Designing a minibinder for riboflavin kinase

The target is riboflavin kinase from Methanobacterium.

Target sequence: MKIKGIVVSGTKKGAYFMSQSIYRDQFEDKLHFKPFIGTLNVHVEDNDSQKVEKLLESDIPEIKGEKTFGDVKFKKATLNDEVEGAVIFPEKTHHSKDVVEFIAPQNLKERFHISDGSSVTINIPD

Starting binder sequence: QMTANEYIDILAAAMFNGDFDDDDFDYSGLSTEELLELIEILDQLFDELDLDDNPEGRAFYERQKQLIEDVIERNRQQ

Computed backbone of the complex, before any changes:
């Protein structure tokens, strides 16, 4: 599926969680790249919000949390037909239902000059 | 003795919570590869948590980075 959206500001919690070894090690093992700890937060266009709900209803991979760290569903995805990464769906999200988080090995904002307000496309293979 | 992952988890928690204690960690048990990873994560945390706007946060980051760099230099001189 292909979803379109606008980059929005995230919270500092994303970087904190991605820095934790429980998440970093499992993502590296399952995705075969070391994630940059900053997440890209994308407000999904209204026409595409149903695609995200359908994805979450499907059987997608999950990493396990512990104690105060929740589980995280994820799926490999491509940003702007260029950057290999993943969409993530933390169990204890603070985002509205219309925001998707994307992770990659690169610093997307620095390397690809992506900033708040940028239009992006995420391709999530079936 | 602490692992690289334990240092990362503790430093990330300190930087996220704003707990900028004066305690100096002893990084001398880590390999140069592990120390370079620590610096990479500290640099990313510094930027992602906007600590440049916090004098105590900036000082904590600079201190830890200097301690790590001192060990890297010592490892090179063996």
């Amino acid at each position: 599926m292909k979803i379109k959206g606008i980059v929005v500001s995230g919270t500092k919690k994303g970087a904190y969680f991605m820095s934790q070894s429980i998440y970093r090690d499992q993502f590296e093992d399952k995705l075969h790249f070391k994630p940059f700890i900053g997440t890209l937060n994308v407000h999904v266009e209204d026409n595409d919000s149903q695609k995200v709900e359908k994805l979450l209803e499907s059987d997608i991979p999950e990493i396990k949390g512990e104690k105060t760290f929740g589980d995280v569903k994820f799926k490999k995805a491509t940003l702007n037909d260029e950057v290999e990464g993943a969409v993530i769906f933390p169990e204890k999200t603070h985002h509205s239902k219309d925001v998707v988080e994307f992770i990659a090995p690169q610093n997307l904002k620095e390397r690809f000059h992506i900033s708040d307000g940028s239009s992006v496309t995420i391709n999530i293979p079936d | 003795q602490m692992t690289a992952n334990e240092y990362i988890d503790i430093l990330a928690a300190a930087m996220f919570n704003g707990d900028f204690d004066d305690d100096d960690f002893d990084y001398s048990g880590l390999s140069t590869e592990e120390l370079l990873e620590l610096i990479e994560i500290l640099d990313q945390l510094f930027d992602e948590l906007d600590l440049d706007d916090n004098p105590e946060g900036r000082a904590f980051y600079e201190r830890q980075k200097q301690l790590i760099e001192d060990v890297i230099e010592r490892n090179r001189q063996q």

Every structure and outcome here reflects a computed picture of the interface rather than a laboratory measurement.

1. What happens when the starting binder, the first parent sequence, takes the changes aspartate 9 to glutamate and glutamate 48 to aspartate? Asp9 touches target Gln20 and hydrogen-bonds to target Ser21, while Glu48 lies against target Ala15, Phe36 and Gly38. Prediction: The pair is strongly deleterious. The binder cannot be placed reliably on the target. Both charges are preserved, so side-chain length probably matters at one or both sites.

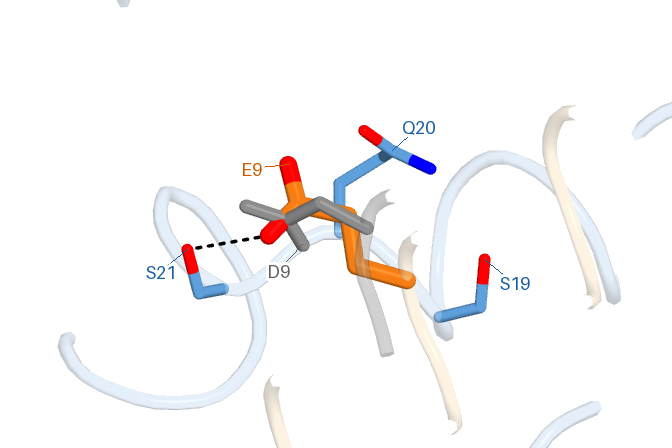
Aspartate 9 to glutamate, with the old side chain in gray, the new one in orange, and target Ser19, Gln20 and Ser21 in blue. These views use one predicted model apiece and draw its polar contacts as dashes; only those that persist from model to model count as bonds in the text.

2. How does the binder fare with alanine 12 to phenylalanine and isoleucine 41 to tyrosine? Ala12, in helix 1, rests on target Tyr16, and Ile41, in helix 2, grazes target Arg24 and Ile37. Prediction: This variant is strongly deleterious. No dependable bound arrangement emerges, perhaps because there is too little room for one or both rings.

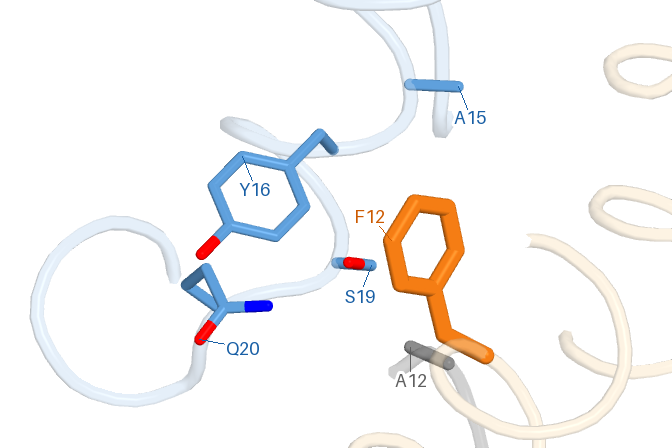
Alanine 12 to phenylalanine, beside target Ala15, Tyr16, Ser19 and Gln20.

3. What does leucine 49 to phenylalanine do? In helix 2, Leu49 leans on target Lys12 and makes a backbone hydrogen bond to it. Prediction: The change is neutral and is not kept. Phe49 retains both interactions and also reaches target Ala15 and Tyr16. Losses elsewhere, including the salt bridge from binder Glu37 to target Arg24, may offset the added packing.

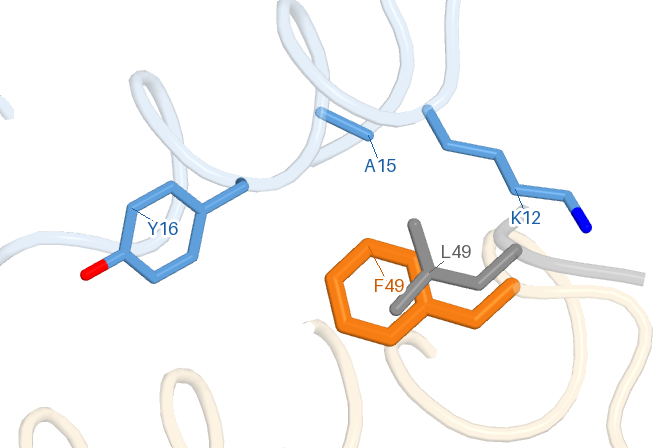
Leucine 49 to phenylalanine, with target Lys12, Ala15 and Tyr16.

4. What follows from changing phenylalanine 16 to tyrosine? This helix 1 ring sits against target Lys12, Lys13 and Tyr16. Prediction: The change is beneficial, and the variant becomes the parent sequence. The new ring has the same partners, while binder Glu37 loses its salt bridge to target Arg24. The contacts do not explain the gain, though a hydroxyl may suit the polar surroundings of the lysines.

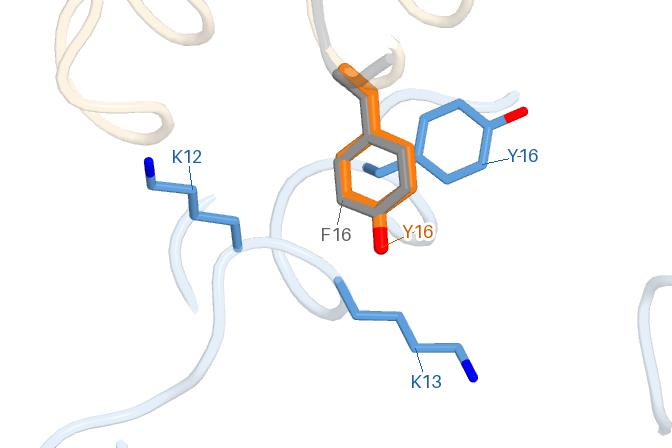
Phenylalanine 16 to tyrosine, with target Lys12, Lys13 and Tyr16.

5. What if tyrosine 16 to glutamine is combined with leucine 49 to phenylalanine? Binder Tyr16 contacts target Lys12, Lys13 and Tyr16, and binder Leu49 shares that Lys12. Prediction: Together they are strongly deleterious. The binder's placement becomes uncertain. Since Phe49 alone is neutral in an earlier parent sequence, losing the ring at position 16 is the likelier cause, though that change is not tested alone.

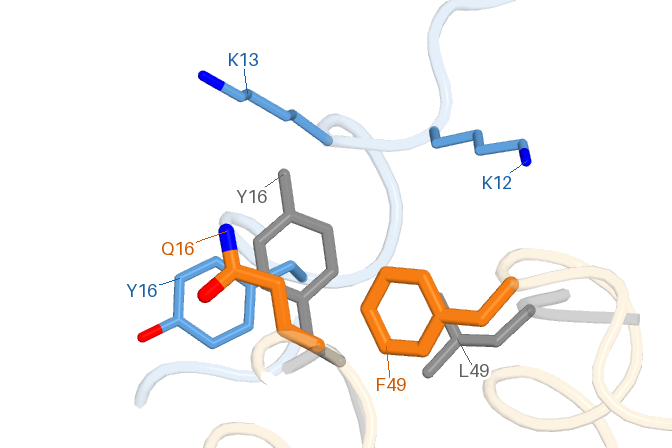
Tyrosine 16 to glutamine and leucine 49 to phenylalanine, with target Lys12, Lys13 and Tyr16.

6. What is the effect of alanine 13 to valine, where helix 1 meets target Tyr16? Prediction: It is deleterious. Val13 touches the same residue, so the contacts offer no explanation. Valine's branched side chain may simply suit a helix less well than alanine's methyl group.

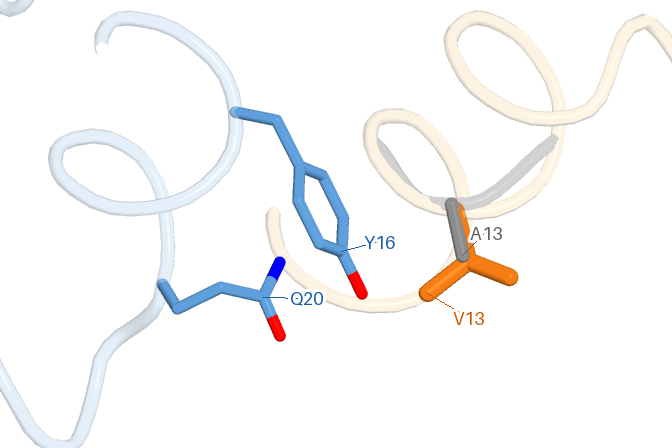
Alanine 13 to valine, near target Tyr16 and Gln20.

7. Does glutamine 77 to glycine matter? Gln77, in helix 3, has no lasting contact with the target. Prediction: The effect is neutral, and the parent sequence stands. Gly77 makes no steady contact either, and although binder Glu37 regains its salt bridge to target Arg24, no advantage follows.

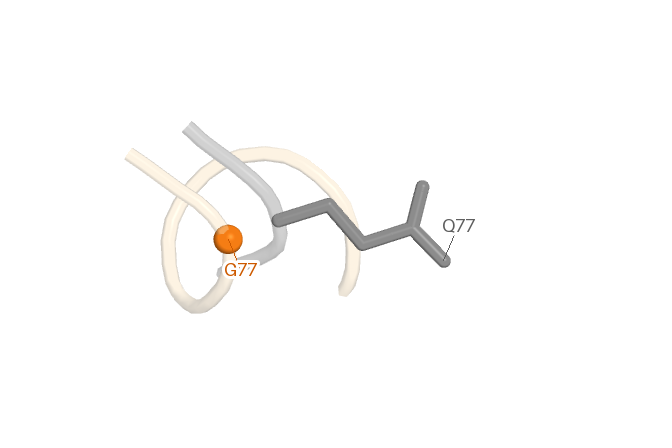
Glutamine 77 to glycine, with no target residue near enough to draw.

8. What comes of alanine 12 to glycine together with glutamate 48 to glutamine? Ala12 touches target Tyr16, and Glu48 meets target Ala15, Phe36 and Gly38. Prediction: The combination is beneficial, and both changes enter the parent sequence. Gly12 only brushes target Tyr16, Ser19 and Gln20, and Gln48 stays on target Ala15 and Phe36. Binder Asp9 adds a backbone hydrogen bond to target Gln20, and binder Ile41 settles on target Ile37. A closer fit or the removal of a charge could be responsible, but the two effects cannot be separated.

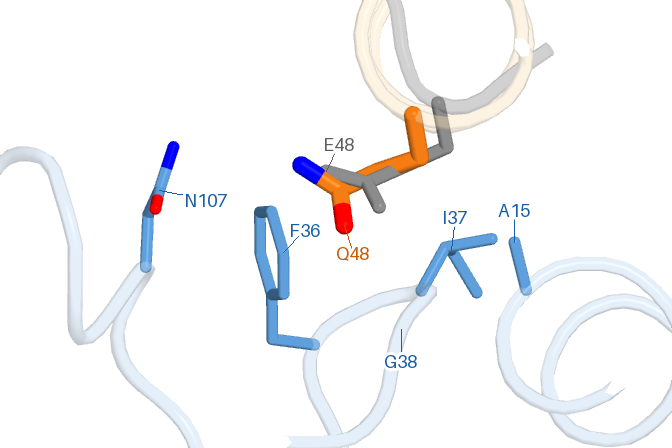
Glutamate 48 to glutamine, with target Ala15, Phe36, Ile37, Gly38 and Asn107.

9. How do asparagine 5 to serine and glutamine 48 to tryptophan fare? Asn5, in helix 1, touches target Ser21 and hydrogen-bonds to target Arg24 and Asp25, while Gln48 rests on target Ala15 and Phe36. Prediction: This variant is deleterious. Ser5 keeps only the bond to Arg24, and Trp48 lies against target Phe36, Gly38 and Lys109. Serine's shorter reach, tryptophan's bulk or both may account for the result.

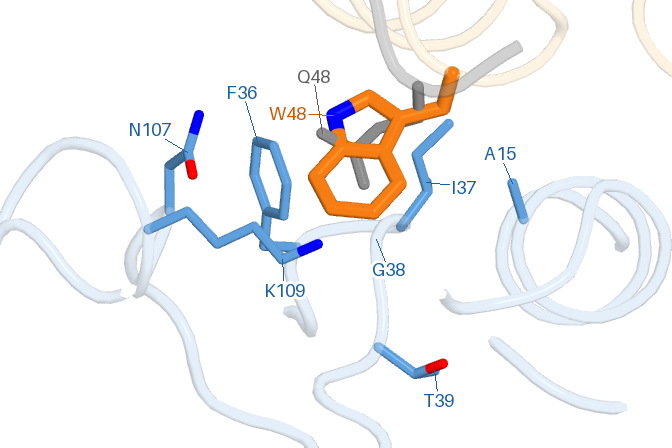
Glutamine 48 to tryptophan, with target residues including Ala15, Phe36, Gly38 and Lys109.

10. What about glutamate 56 to lysine, at a helix 3 site with no steady target partner? Prediction: The charge reversal is neutral and is not carried forward. Lys56 also stays clear of the target, which probably makes its charge unimportant.

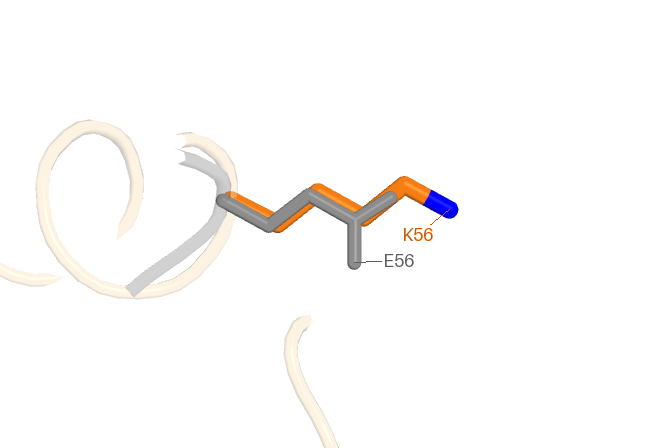
Glutamate 56 to lysine, with no target residue in drawing range.

11. Does arginine 63 to lysine make a difference? Arg63 also lies in helix 3, off the interface. Prediction: This change is neutral, so Arg63 stays. Lysine preserves the charge and finds no target partner, which likely explains the result.

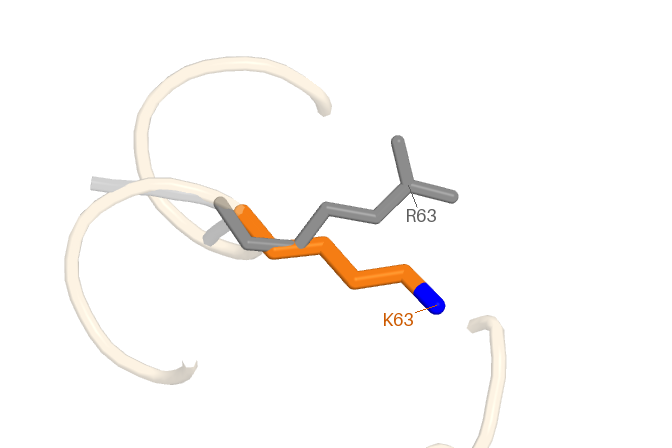
Arginine 63 to lysine, with no target residue close enough to show.

12. What results from glutamate 37 to aspartate? In this parent sequence, Glu37 of helix 2 forms a salt bridge with target Lys34. Prediction: The variant is neutral and is set aside. Asp37 keeps the bridge, suggesting that either length serves, while binder Ile41 trades target Ile37 for target Arg24.

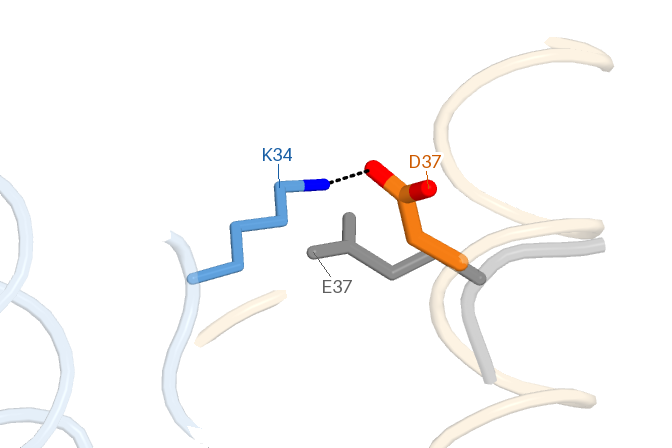
Glutamate 37 to aspartate, beside target Lys34.

13. How does helix 1 respond to aspartate 9 to histidine and alanine 13 to leucine? Asp9 hydrogen-bonds to target Gln20 and Ser21, and Ala13 lightly touches target Tyr16 and Gln20. Prediction: The result is strongly deleterious. No convincing complex forms. Disrupted hydrogen bonds at position 9, crowding at position 13 or both are plausible causes.

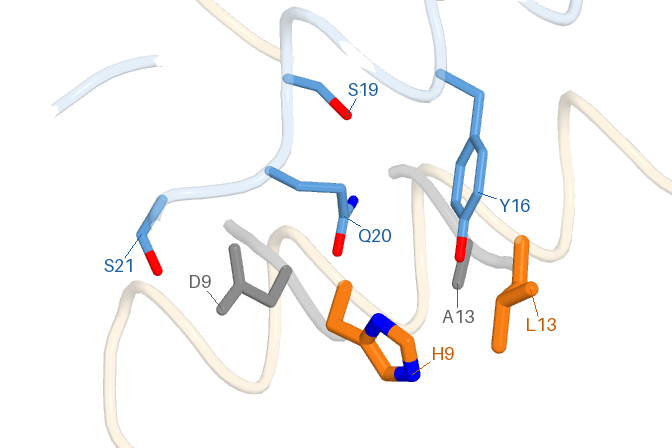
Aspartate 9 to histidine and alanine 13 to leucine, with target Tyr16, Ser19, Gln20 and Ser21.

14. What happens with leucine 49 to lysine? Leu49 holds target Lys12 through packing and a backbone hydrogen bond. Prediction: The change is strongly deleterious. Lys49 has no steady target contact, and the interface shifts: binder Met15 meets target Lys12 and Ala15, while binder Asp9 and Gln48 lose their packing against target Gln20 and Phe36, respectively. Repulsion from target Lys12 is a likely cause.

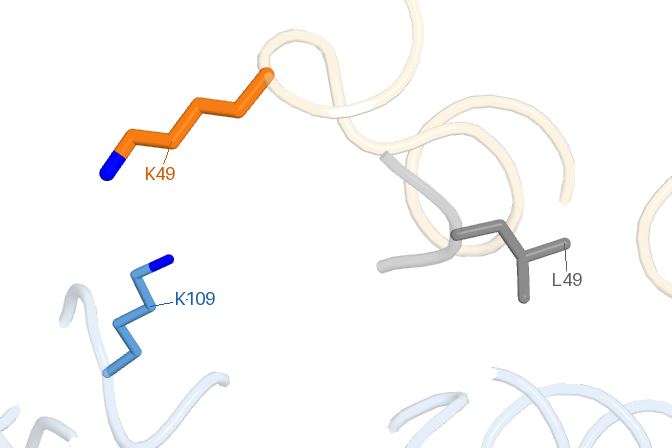
Leucine 49 to lysine, with the old binder overlaid on the new pose and target Lys109 drawn.

15. Does leucine 35 to alanine alter anything? Leu35 sits in helix 2 without a steady target contact. Prediction: It is deleterious. Ala35 has no target partner either, yet binder Leu49 loses its hydrogen bond to target Lys12, and binder Asp9 and Gln48 lose packing as binder Ile8 and Met15 gain some. Leu35 may support the binder's own fold and so position its helices.

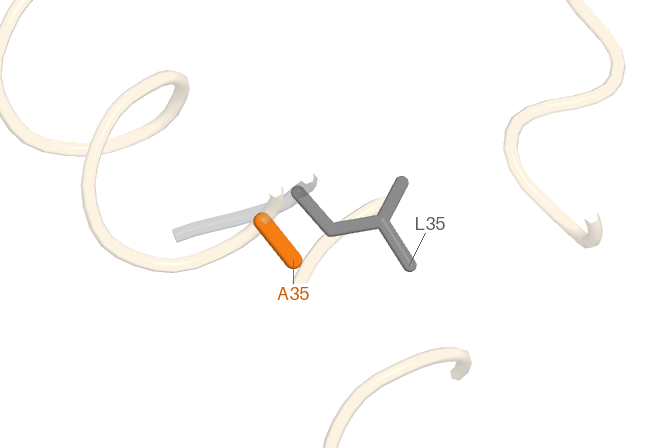
Leucine 35 to alanine, with no target residue near enough to appear.

16. What does glutamine 44 to aspartate bring? From helix 2, Gln44 lies against target Phe36 and Ile37 and hydrogen-bonds to the latter's backbone. Prediction: The effect is deleterious. Asp44 keeps both neighbors but loses the hydrogen bond, probably because it is shorter and lacks an amide donor.

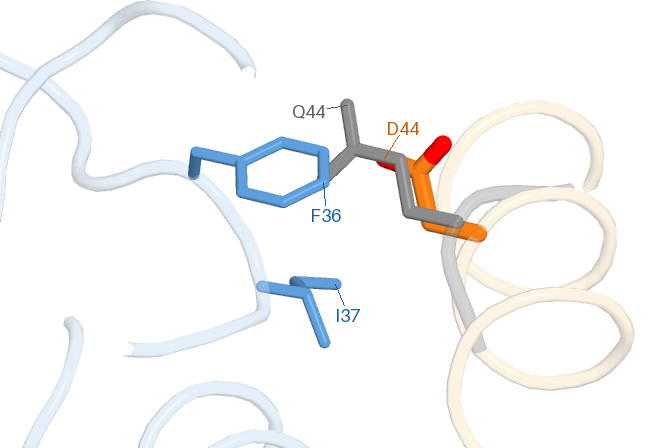
Glutamine 44 to aspartate, with target Phe36 and Ile37.

17. What of serine 31 to threonine, at a loop position that does not engage the target? Prediction: The variant is neutral, leaving the parent sequence as it is. Thr31 gains no steady contact, and the loop appears to tolerate the extra methyl group.

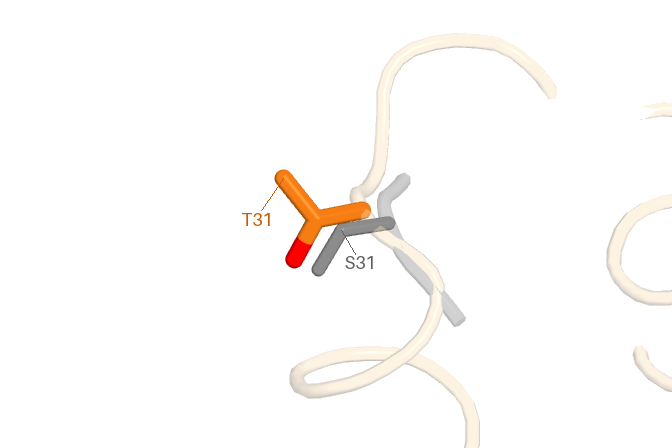
Serine 31 to threonine, with no target residue close enough to draw.

18. How does isoleucine 8 to glutamine turn out? Ile8, in helix 1, rests against target Arg24. Prediction: The change is beneficial and joins the parent sequence. Gln8 hydrogen-bonds to the backbone of target Ser19, while binder Asn5 loses its bond to target Arg24. An amide plausibly suits this polar patch, and backbone may be a steadier partner than a flexible arginine.

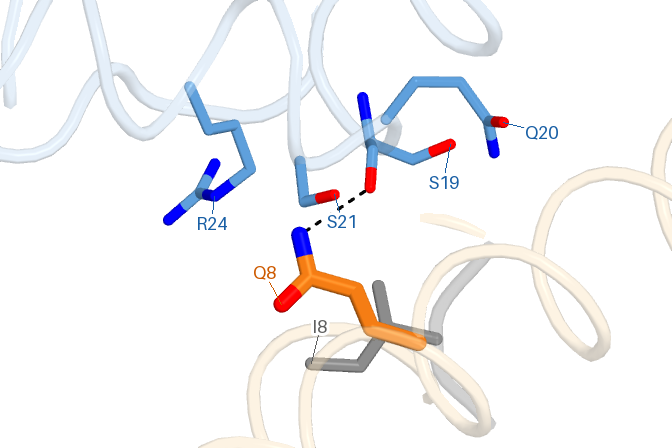
Isoleucine 8 to glutamine, with target Ser19, Gln20, Ser21 and Arg24.

19. What is the outcome of leucine 49 to arginine? Leu49 still lies against target Lys12 and makes a backbone hydrogen bond to it. Prediction: This variant is strongly deleterious. Both interactions disappear, and Arg49 puts its positive charge close to that lysine, which points to repulsion.

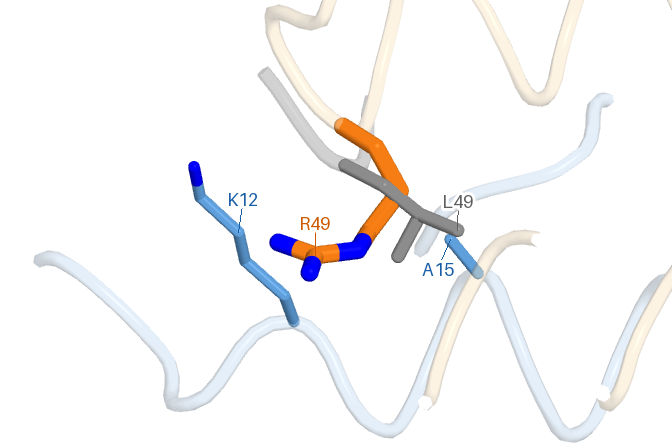
Leucine 49 to arginine, with target Lys12 and Ala15.

The best design is variant 18, which carries isoleucine 8 to glutamine, alanine 12 to glycine, phenylalanine 16 to tyrosine and glutamate 48 to glutamine. Together these changes are predicted to be strongly beneficial relative to the start, and the interface is modelled with confidence.

Final binder sequence: QMTANEYQDILGAAMYNGDFDDDDFDYSGLSTEELLELIEILDQLFDQLDLDDNPEGRAFYERQKQLIEDVIERNRQQ

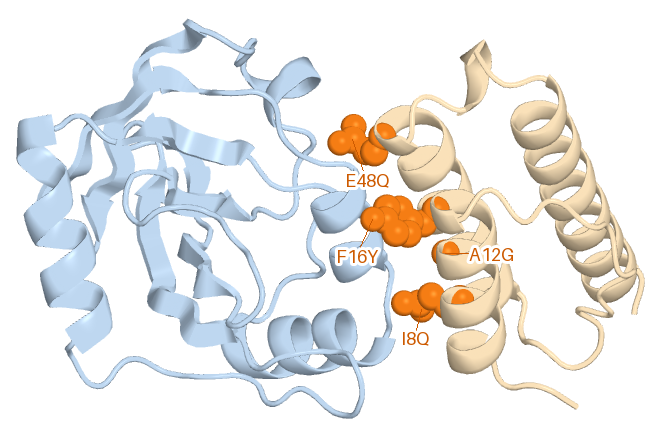
The whole final complex, with the target in pale blue, the binder in pale orange and the side chains that differ from the start as orange spheres.

The predictions favor an interface carried by binder helices 1 and 2. In helix 1, they favor polar side chains at Asn5, Gln8 and Asp9, which hydrogen-bond along the target stretch from Ser19 to Asp25. They also favor small residues at positions 12 and 13, and an aromatic ring at 16, preferably tyrosine, against target Lys12, Lys13 and Tyr16.

In helix 2, they favor Gln44 for its bond to the backbone of target Ile37, with nonpolar Ile41 and Leu45 against that same residue. Either acid serves at position 37, glutamine fits at 48 beside target Phe36, and position 49 suits leucine or phenylalanine against target Lys12. The preferences at positions 5, 9, 12 and 48 rest only on paired changes.

The changes tried in helix 3 and at loop position 31 offer no predicted gain. The predictions argue against a positive charge at 49, aspartate at 44, added bulk at 12 or 13, replacing Asp9, and trimming Leu35, even though it has no steady contact with the target.